Engineer: What is the target?

Analyst: It is an ACT domain-containing protein from Sphingomonadaceae, possibly just one domain of it. The site spans a helix, the following loop and a strand near the C-terminus.

Engineer: The target sequence is: MSNAVTLRVEAEGSAGLLCRLIGLLAQRDLDIPALEVRSWREGVSEITIMIEGADADAIDIIAARMQRFIGVLTVRKEGL

The starting binder, a nanobody, is: QVQLVESGGGLVQAGGSLRLSCAASGSTSGIIKMGWYRQAPGKQREVVATSFSPDDTQYADSVKGRFTISRDNDKNTVDLQMNNLKPEDTADYYCRAMLRLNRVDTDSYWGQGTQVTVSS

Folding the sequences together gives this model.
């Protein structure tokens, strides 16, 4: 059974940071059916990442790793 | 609720040193990361240094080797030792704390800032 989970990340507007965030998902070979970046030019970007194929434990690990990046301000799981 | 109060800002000559301090109060048992950010006139706020734990610190490239972040979890403080200051370090400096709300979710709080001016 596949699960779709959306993470909302507030982070500094850096392409390198965005690359590192997506890299955590790529390392686990996860599908990313949707990705949105908003407010780039305002210094703090809102990055919304839809993730398929990860269970709850994997999502917890991914979120914890995102929280450690220097430019990450918040991590939130969307919705349900 | 967490309140952050910065102190230690001021005017200093280039090449000098200054130490900023930030104290957290209120419901502090959830703080997982503290850090310093700065905003120079006409520029966007940028990260300077963060401490995820006393042994896990990270720095912006522009301050590596000159600035040192240190965190005291018992006092809920984070300090920024700034050495060899340059005029481009002039900015408002802000403390930030990231709190864990649950297994995934976090929130964060900002201090009101302290001004650092480096004259040549």
């Amino acid at each position: 059974m596949s699960n779709a989970v959306t993470l909302r990340v507030e982070a500094e507007g850096s392409a390198g940071l965005l690359c590192r965030l997506i890299g955590l998902l790529a390392q686990r070979d996860l599908d990313i059916p949707a990705l949105e970046v908003r407010s780039w030019r305002e210094g703090v970007s809102e990055i919304t990442i839809m993730i398929e194929g990860a269970d709850a434990d994997a999502i917890d690990i991914i979120a914890a790793r995102m929280q450690r990046f220097i430019g990450v301000l918040t991590v939130r799981k969307e919705g349900l | 609720q967490v309140q952050l109060v910065e102190s230690g800002g001021g005017l200093v000559q280039a090449g000098g040193s200054l130490r900023l301090s930030c104290a957290a109060s209120g419901s502090t048992s959830g703080i997982i990361k503290m850090g310093w950010y700065r905003q120079a006139p006409g520029k966007q706020r940028e990260v300077v240094a963060t401490s995820f734990s006393p042994d896990d610190t990270q720095y912006a490239d522009s301050v590596k080797g000159r600035f040192t972040i240190s965190r005291d979890n018992d006092k809920n403080t984070v300090d920024l030792q700034m050495n060899n200051l340059k005029p481009e370090d002039t900015a408002d400096y802000y403390c930030r704390a990231m709190l864990r709300l649950n297994r995934v979710d976090t929130d964060s709080y900002w201090g009101q800032g302290t001004q650092v001016t480096v004259s040549s």

Analyst: Both chains are numbered sequentially, without an antibody numbering scheme. Every structure and outcome here comes from prediction, and none is confirmed by experiment.

Engineer: Binder Leu101, in CDR3, only grazes target Arg76. What does L101F do?

Analyst: The modelled interface deteriorates sharply, and the mutant has no reliable placement. The leucine's faint contact doesn't explain this, though a bulky ring may disturb the loop.

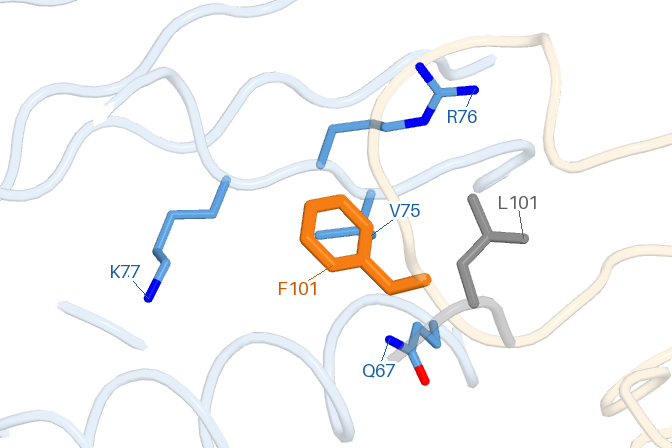
L101F laid onto the earlier pose near target Gln67, Val75, Arg76 and Lys77, with the old side chain gray, the new one orange and target residues blue. In every panel, a dashed line is a polar contact in that particular model; the text counts only contacts that most of the models share.

Engineer: Thr106, also in CDR3, rests against target Gln67 and hydrogen-bonds to Arg76 and the backbone of Val75. What about T106S?

Analyst: It is a poorer predicted binder, with an uncertain pose. Serine keeps the hydroxyl but lacks the methyl, which probably supplies packing and favors an extended backbone beside the target's strand.

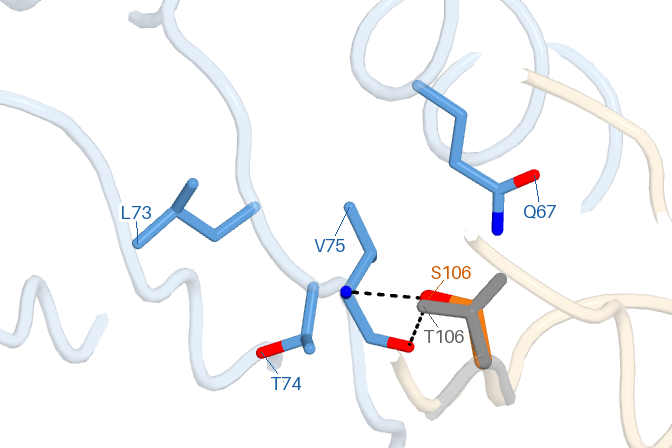
T106S with target Gln67, Leu73, Thr74 and Val75.

Engineer: In CDR1, Lys33 hydrogen-bonds to the target backbone at Gln67, Phe69 and Val72. How does K33T fare?

Analyst: It is far inferior by the score, and no dependable pose emerges. Lysine's long, positive side chain suits the backbone carbonyls where the helix turns into the loop. Threonine is probably too short to reach them.

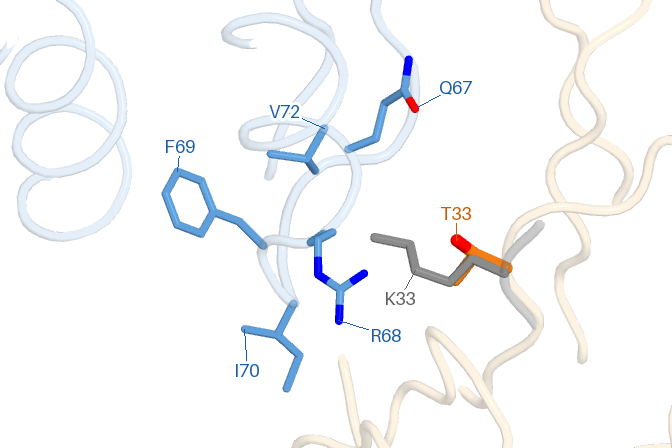
K33T laid onto the earlier pose beside target Gln67, Arg68, Phe69, Ile70 and Val72.

Engineer: Phe52, in CDR2, lies against target Gln67 and Arg68. What happens with F52N?

Analyst: The modelled interface improves, making this the best design so far. Asn52 still touches Arg68 and hydrogen-bonds to its backbone, which a phenyl ring cannot do and which may explain the gain. Elsewhere, binder Val47 and Ser108 gain bonds to target Glu12 and Leu73 respectively, while binder Gln44 and Met98 lose some contact.

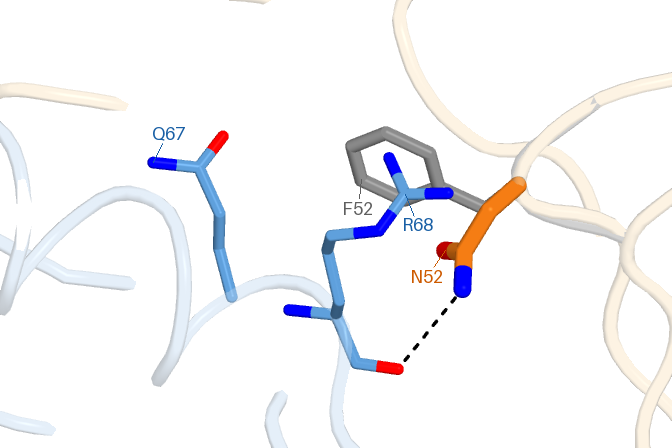
F52N with target Gln67 and Arg68.

Engineer: With Asn52 in place, consider D107Y in CDR3. Asp107 forms a salt bridge with target Arg76.

Analyst: That mutant is inferior by the score. Tyrosine merely brushes Arg76, and binder Lys33 loses its bond to target Val72. The missing charge pair is the likely cost.

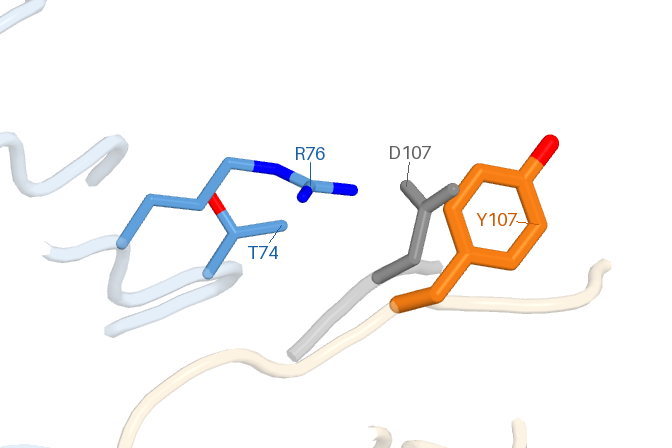
D107Y with target Thr74 and Arg76.

Engineer: Nearby, binder Asp105 leans on target Arg76 and hydrogen-bonds to the backbone of Lys77. And D105A?

Analyst: Predicted binding is much poorer, and the placement becomes unreliable. Alanine cannot accept that hydrogen bond, and it removes a negative charge that presumably suits these basic neighbors.

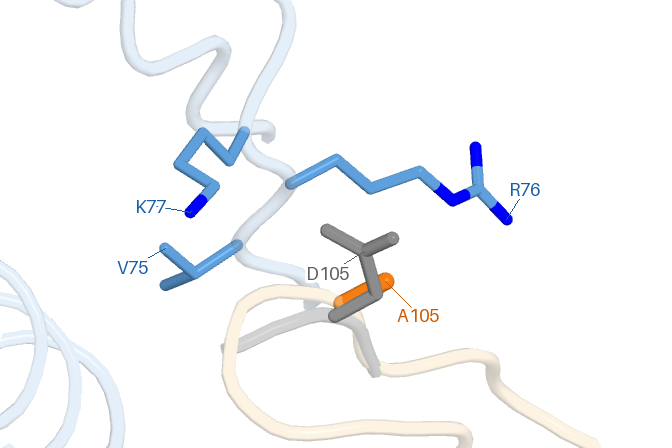
D105A laid onto the earlier pose by target Val75, Arg76 and Lys77.

Engineer: Binder Asn52 touches target Arg68 and bonds to its backbone. What does N52E give?

Analyst: The modelled interface deteriorates, leaving the pose in doubt. An acid near arginine sounds attractive, but glutamate is longer and cannot donate a hydrogen bond to a backbone carbonyl, as asparagine probably does.

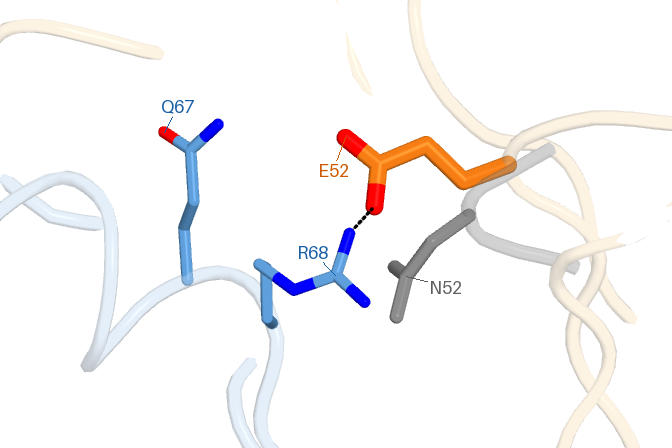
N52E with target Gln67 and Arg68.

Engineer: Gln58, in CDR2, also bonds to the backbone of target Arg68, and it contacts Ile70. How about Q58V?

Analyst: It is a far poorer predicted binder, without a trustworthy pose. Valine is hydrophobic like Ile70, but it seems to lack the reach and polar tip needed here.

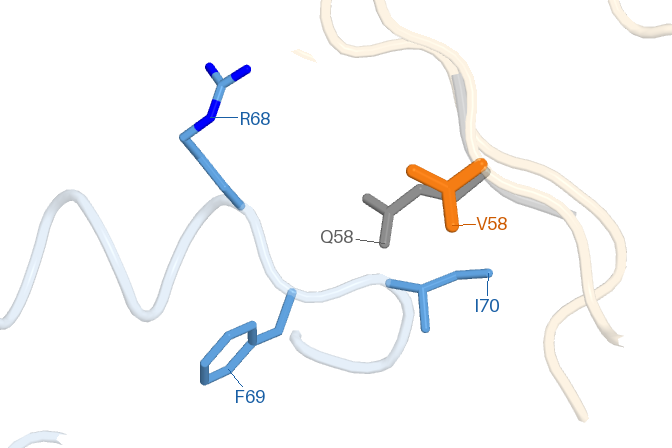
Q58V with target Arg68, Phe69 and Ile70.

Engineer: And N52W, replacing the asparagine bonded to target Arg68 with a large ring?

Analyst: By the score, it is inferior. Tryptophan covers Gln67 and Arg68, as phenylalanine does, but loses the backbone bond. New contacts from binder Arg45 to target Glu42 and binder Trp110 to target Leu73 don't compensate. That bond appears to matter more than bulk.

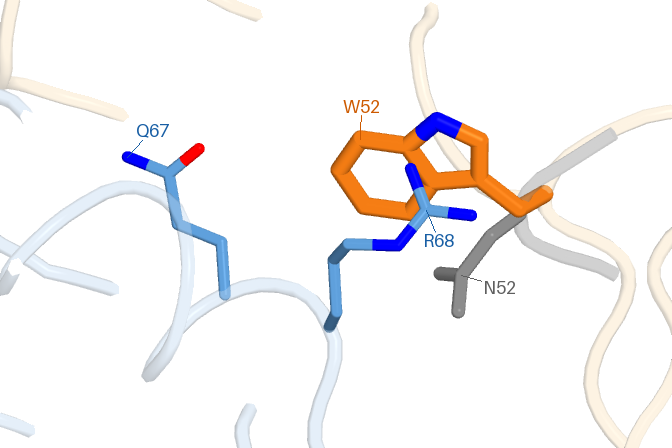
N52W with target Gln67 and Arg68.

Engineer: In the best design so far, Arg103 of CDR3 lies against target Asp60 and forms a salt bridge with it. What does R103K do?

Analyst: The result is a poorer predicted binder. Lysine keeps both the packing and the salt bridge, so the contacts don't explain the decline.

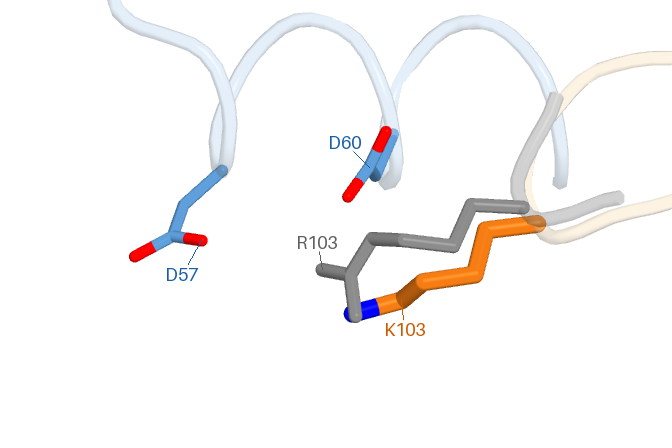
R103K with target Asp57 and Asp60.

Engineer: Ser108, in CDR3, hydrogen-bonds to the backbone of target Leu73. What follows from S108K?

Analyst: The modelled interface deteriorates badly, and the binder's position is unresolved. A long, positive side chain may be crowded here or repelled by target Arg76.

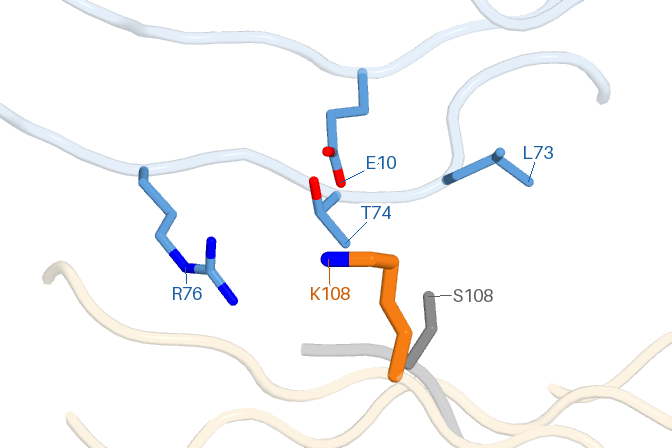
S108K laid onto the earlier pose near target Glu10, Leu73, Thr74 and Arg76.

Engineer: What about R103N, which takes the charge from the arginine paired with target Asp60?

Analyst: Predicted binding is about the same, so Arg103 stays. Asparagine touches Asp60 and hydrogen-bonds to it, while binder Ile32 gains contact with target Gln67 and binder Gln58 bonds to the backbone of target Ile70. The salt bridge looks replaceable.

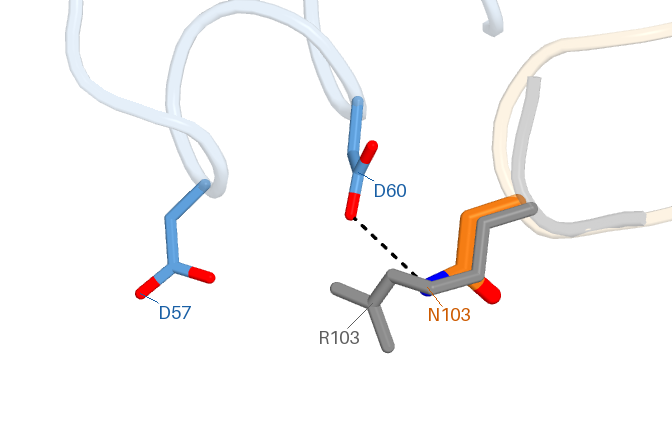
R103N with target Asp57 and Asp60.

Engineer: Arg96, at the base of CDR3, presses against target Leu73 and now bonds to its backbone too. How does R96S fare?

Analyst: It is far superior by the score and becomes the best design so far. Ser96 itself has no lasting contact with the target. However, binder Val47, Met98 and Ser108 gain packing with target Gly71, Val72 and Leu73 respectively, although Ser108 loses its hydrogen bond and Arg103 its packing. Removing a bulky charge plausibly lets this largely nonpolar stretch settle closer.

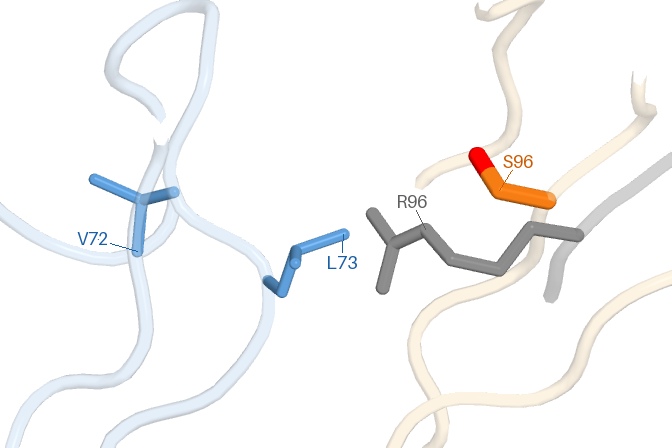
R96S with target Val72 and Leu73.

Engineer: In that design, Thr50 of CDR2 only skims target Ile70. What does T50D do?

Analyst: This mutant is a better predicted binder and takes over as the best design so far. Asp50 sits against Ile70 and hydrogen-bonds to the backbone of Gly71, as binder Tyr37 now does too. Glycine leaves its backbone accessible, which likely suits a short hydrogen-bond acceptor.

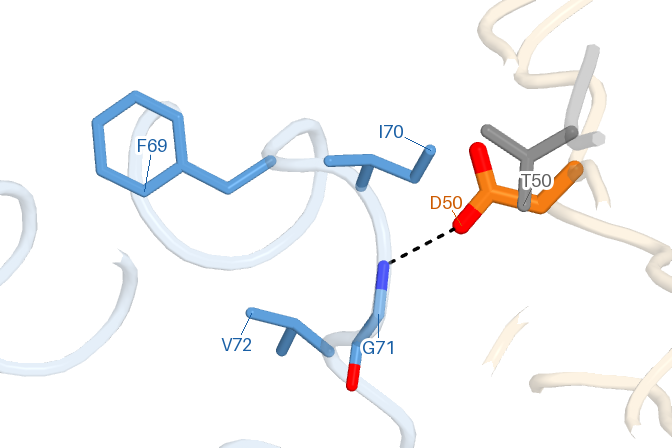
T50D with target Phe69, Ile70, Gly71 and Val72.

Engineer: Binder Thr106 still touches target Gln67 and bonds to Val75 and Arg76. What about T106D?

Analyst: The modelled interface deteriorates. Aspartate keeps the bonds made by its backbone and gains one to Gln67, but loses the packing there and the side-chain bond to Val75. Binder Val104 also loses its bond to Gln67. Together with the serine result, this suggests that both methyl and hydroxyl count.

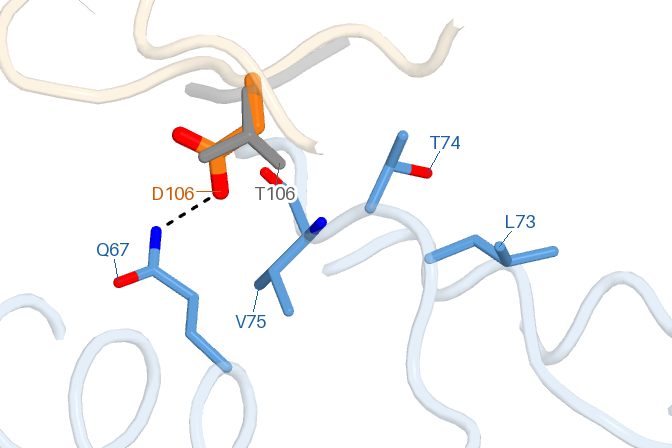
T106D with target Gln67, Leu73, Thr74 and Val75.

Engineer: Tyr59, in CDR2, makes only glancing contact with target Ile70. And Y59L?

Analyst: The score is essentially unchanged, and Tyr59 is retained. Leucine is equally remote from Ile70, so this position seems peripheral.

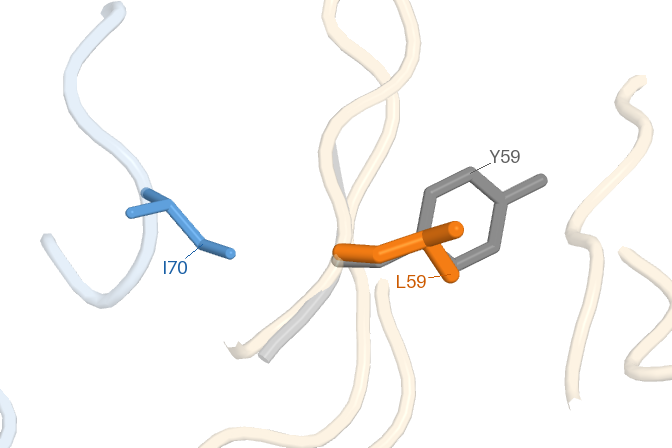
Y59L with target Ile70.

Engineer: K33D reverses the charge of the lysine bonded to the target backbone at Gln67, Phe69 and Val72. What happens?

Analyst: It is a much poorer predicted binder, with no credible placement. Like threonine, aspartate probably falls short, and its negative charge would be unwelcome among carbonyl oxygens.

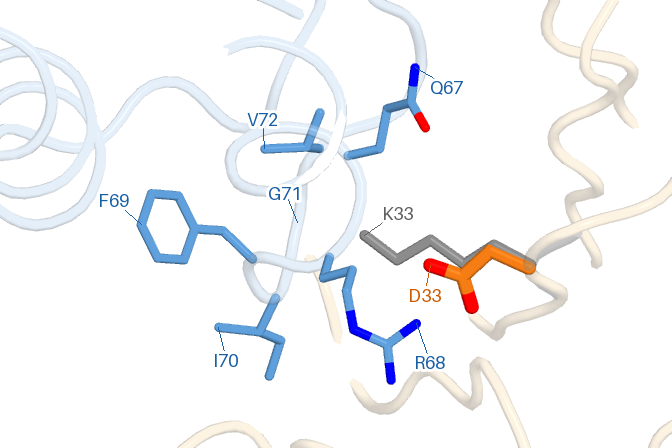
K33D laid onto the earlier pose by target Gln67, Arg68, Phe69, Ile70, Gly71 and Val72.

Engineer: R103G removes the side chain that forms a salt bridge with target Asp60. What is the effect?

Analyst: The modelled interface holds about level, and the design keeps Arg103. Glycine makes no persistent contact, so the bridge apparently adds little. Lysine's decline here remains unexplained.

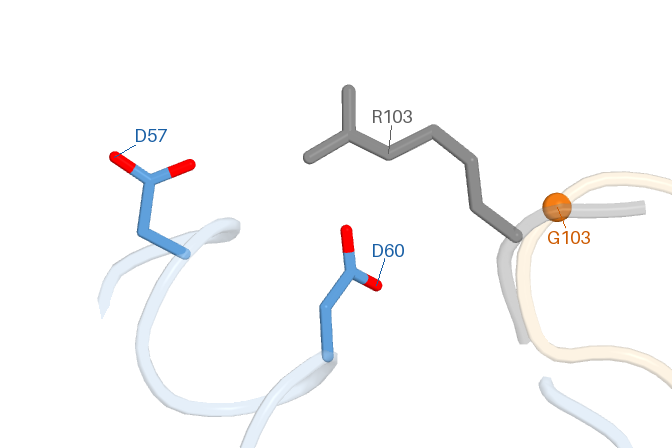
R103G with target Asp57 and Asp60.

Engineer: Which design is best overall?

Analyst: The one carrying F52N, R96S and T50D. It is far superior to the start by the score, and its interface is predicted with confidence.

Its sequence is: QVQLVESGGGLVQAGGSLRLSCAASGSTSGIIKMGWYRQAPGKQREVVADSNSPDDTQYADSVKGRFTISRDNDKNTVDLQMNNLKPEDTADYYCSAMLRLNRVDTDSYWGQGTQVTVSS

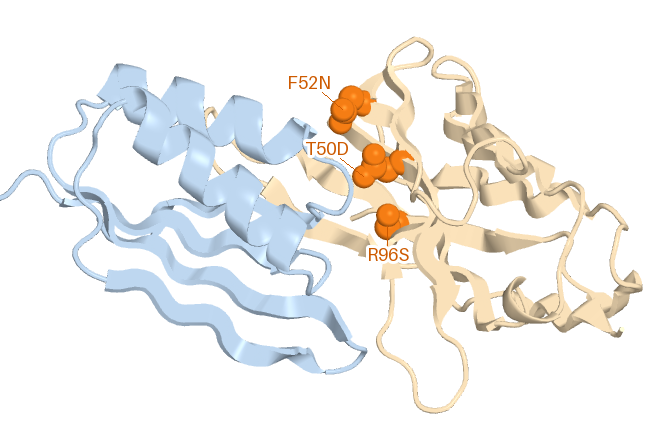
The whole final complex, with the target pale blue, the binder pale orange and side chains that differ from the start as orange spheres.

Engineer: So what does this target want from a binder?

Analyst: The predictions favor side chains that satisfy its exposed backbone from Gln67 to Val72. On the binder, that means a long, positive Lys33, amides at Asn52 and Gln58, and a short acceptor at Asp50. Along the target's strand, they favor binder Thr106 against Val75, with the acids Asp105 and Asp107 beside target Arg76. Small residues at binder positions 96 and 108 appear to leave room for target Leu73.

The predictions disfavor shortening Lys33, removing either CDR3 acid, replacing Thr106 with serine or aspartate, and putting valine at 58. They also argue against aromatics or glutamate at 52, phenylalanine at 101, and long positive side chains at 96 or 108. Positions 59 and 103 look more tolerant, apart from lysine at 103. Overall, they favor a close fit to the target's backbone over added bulk.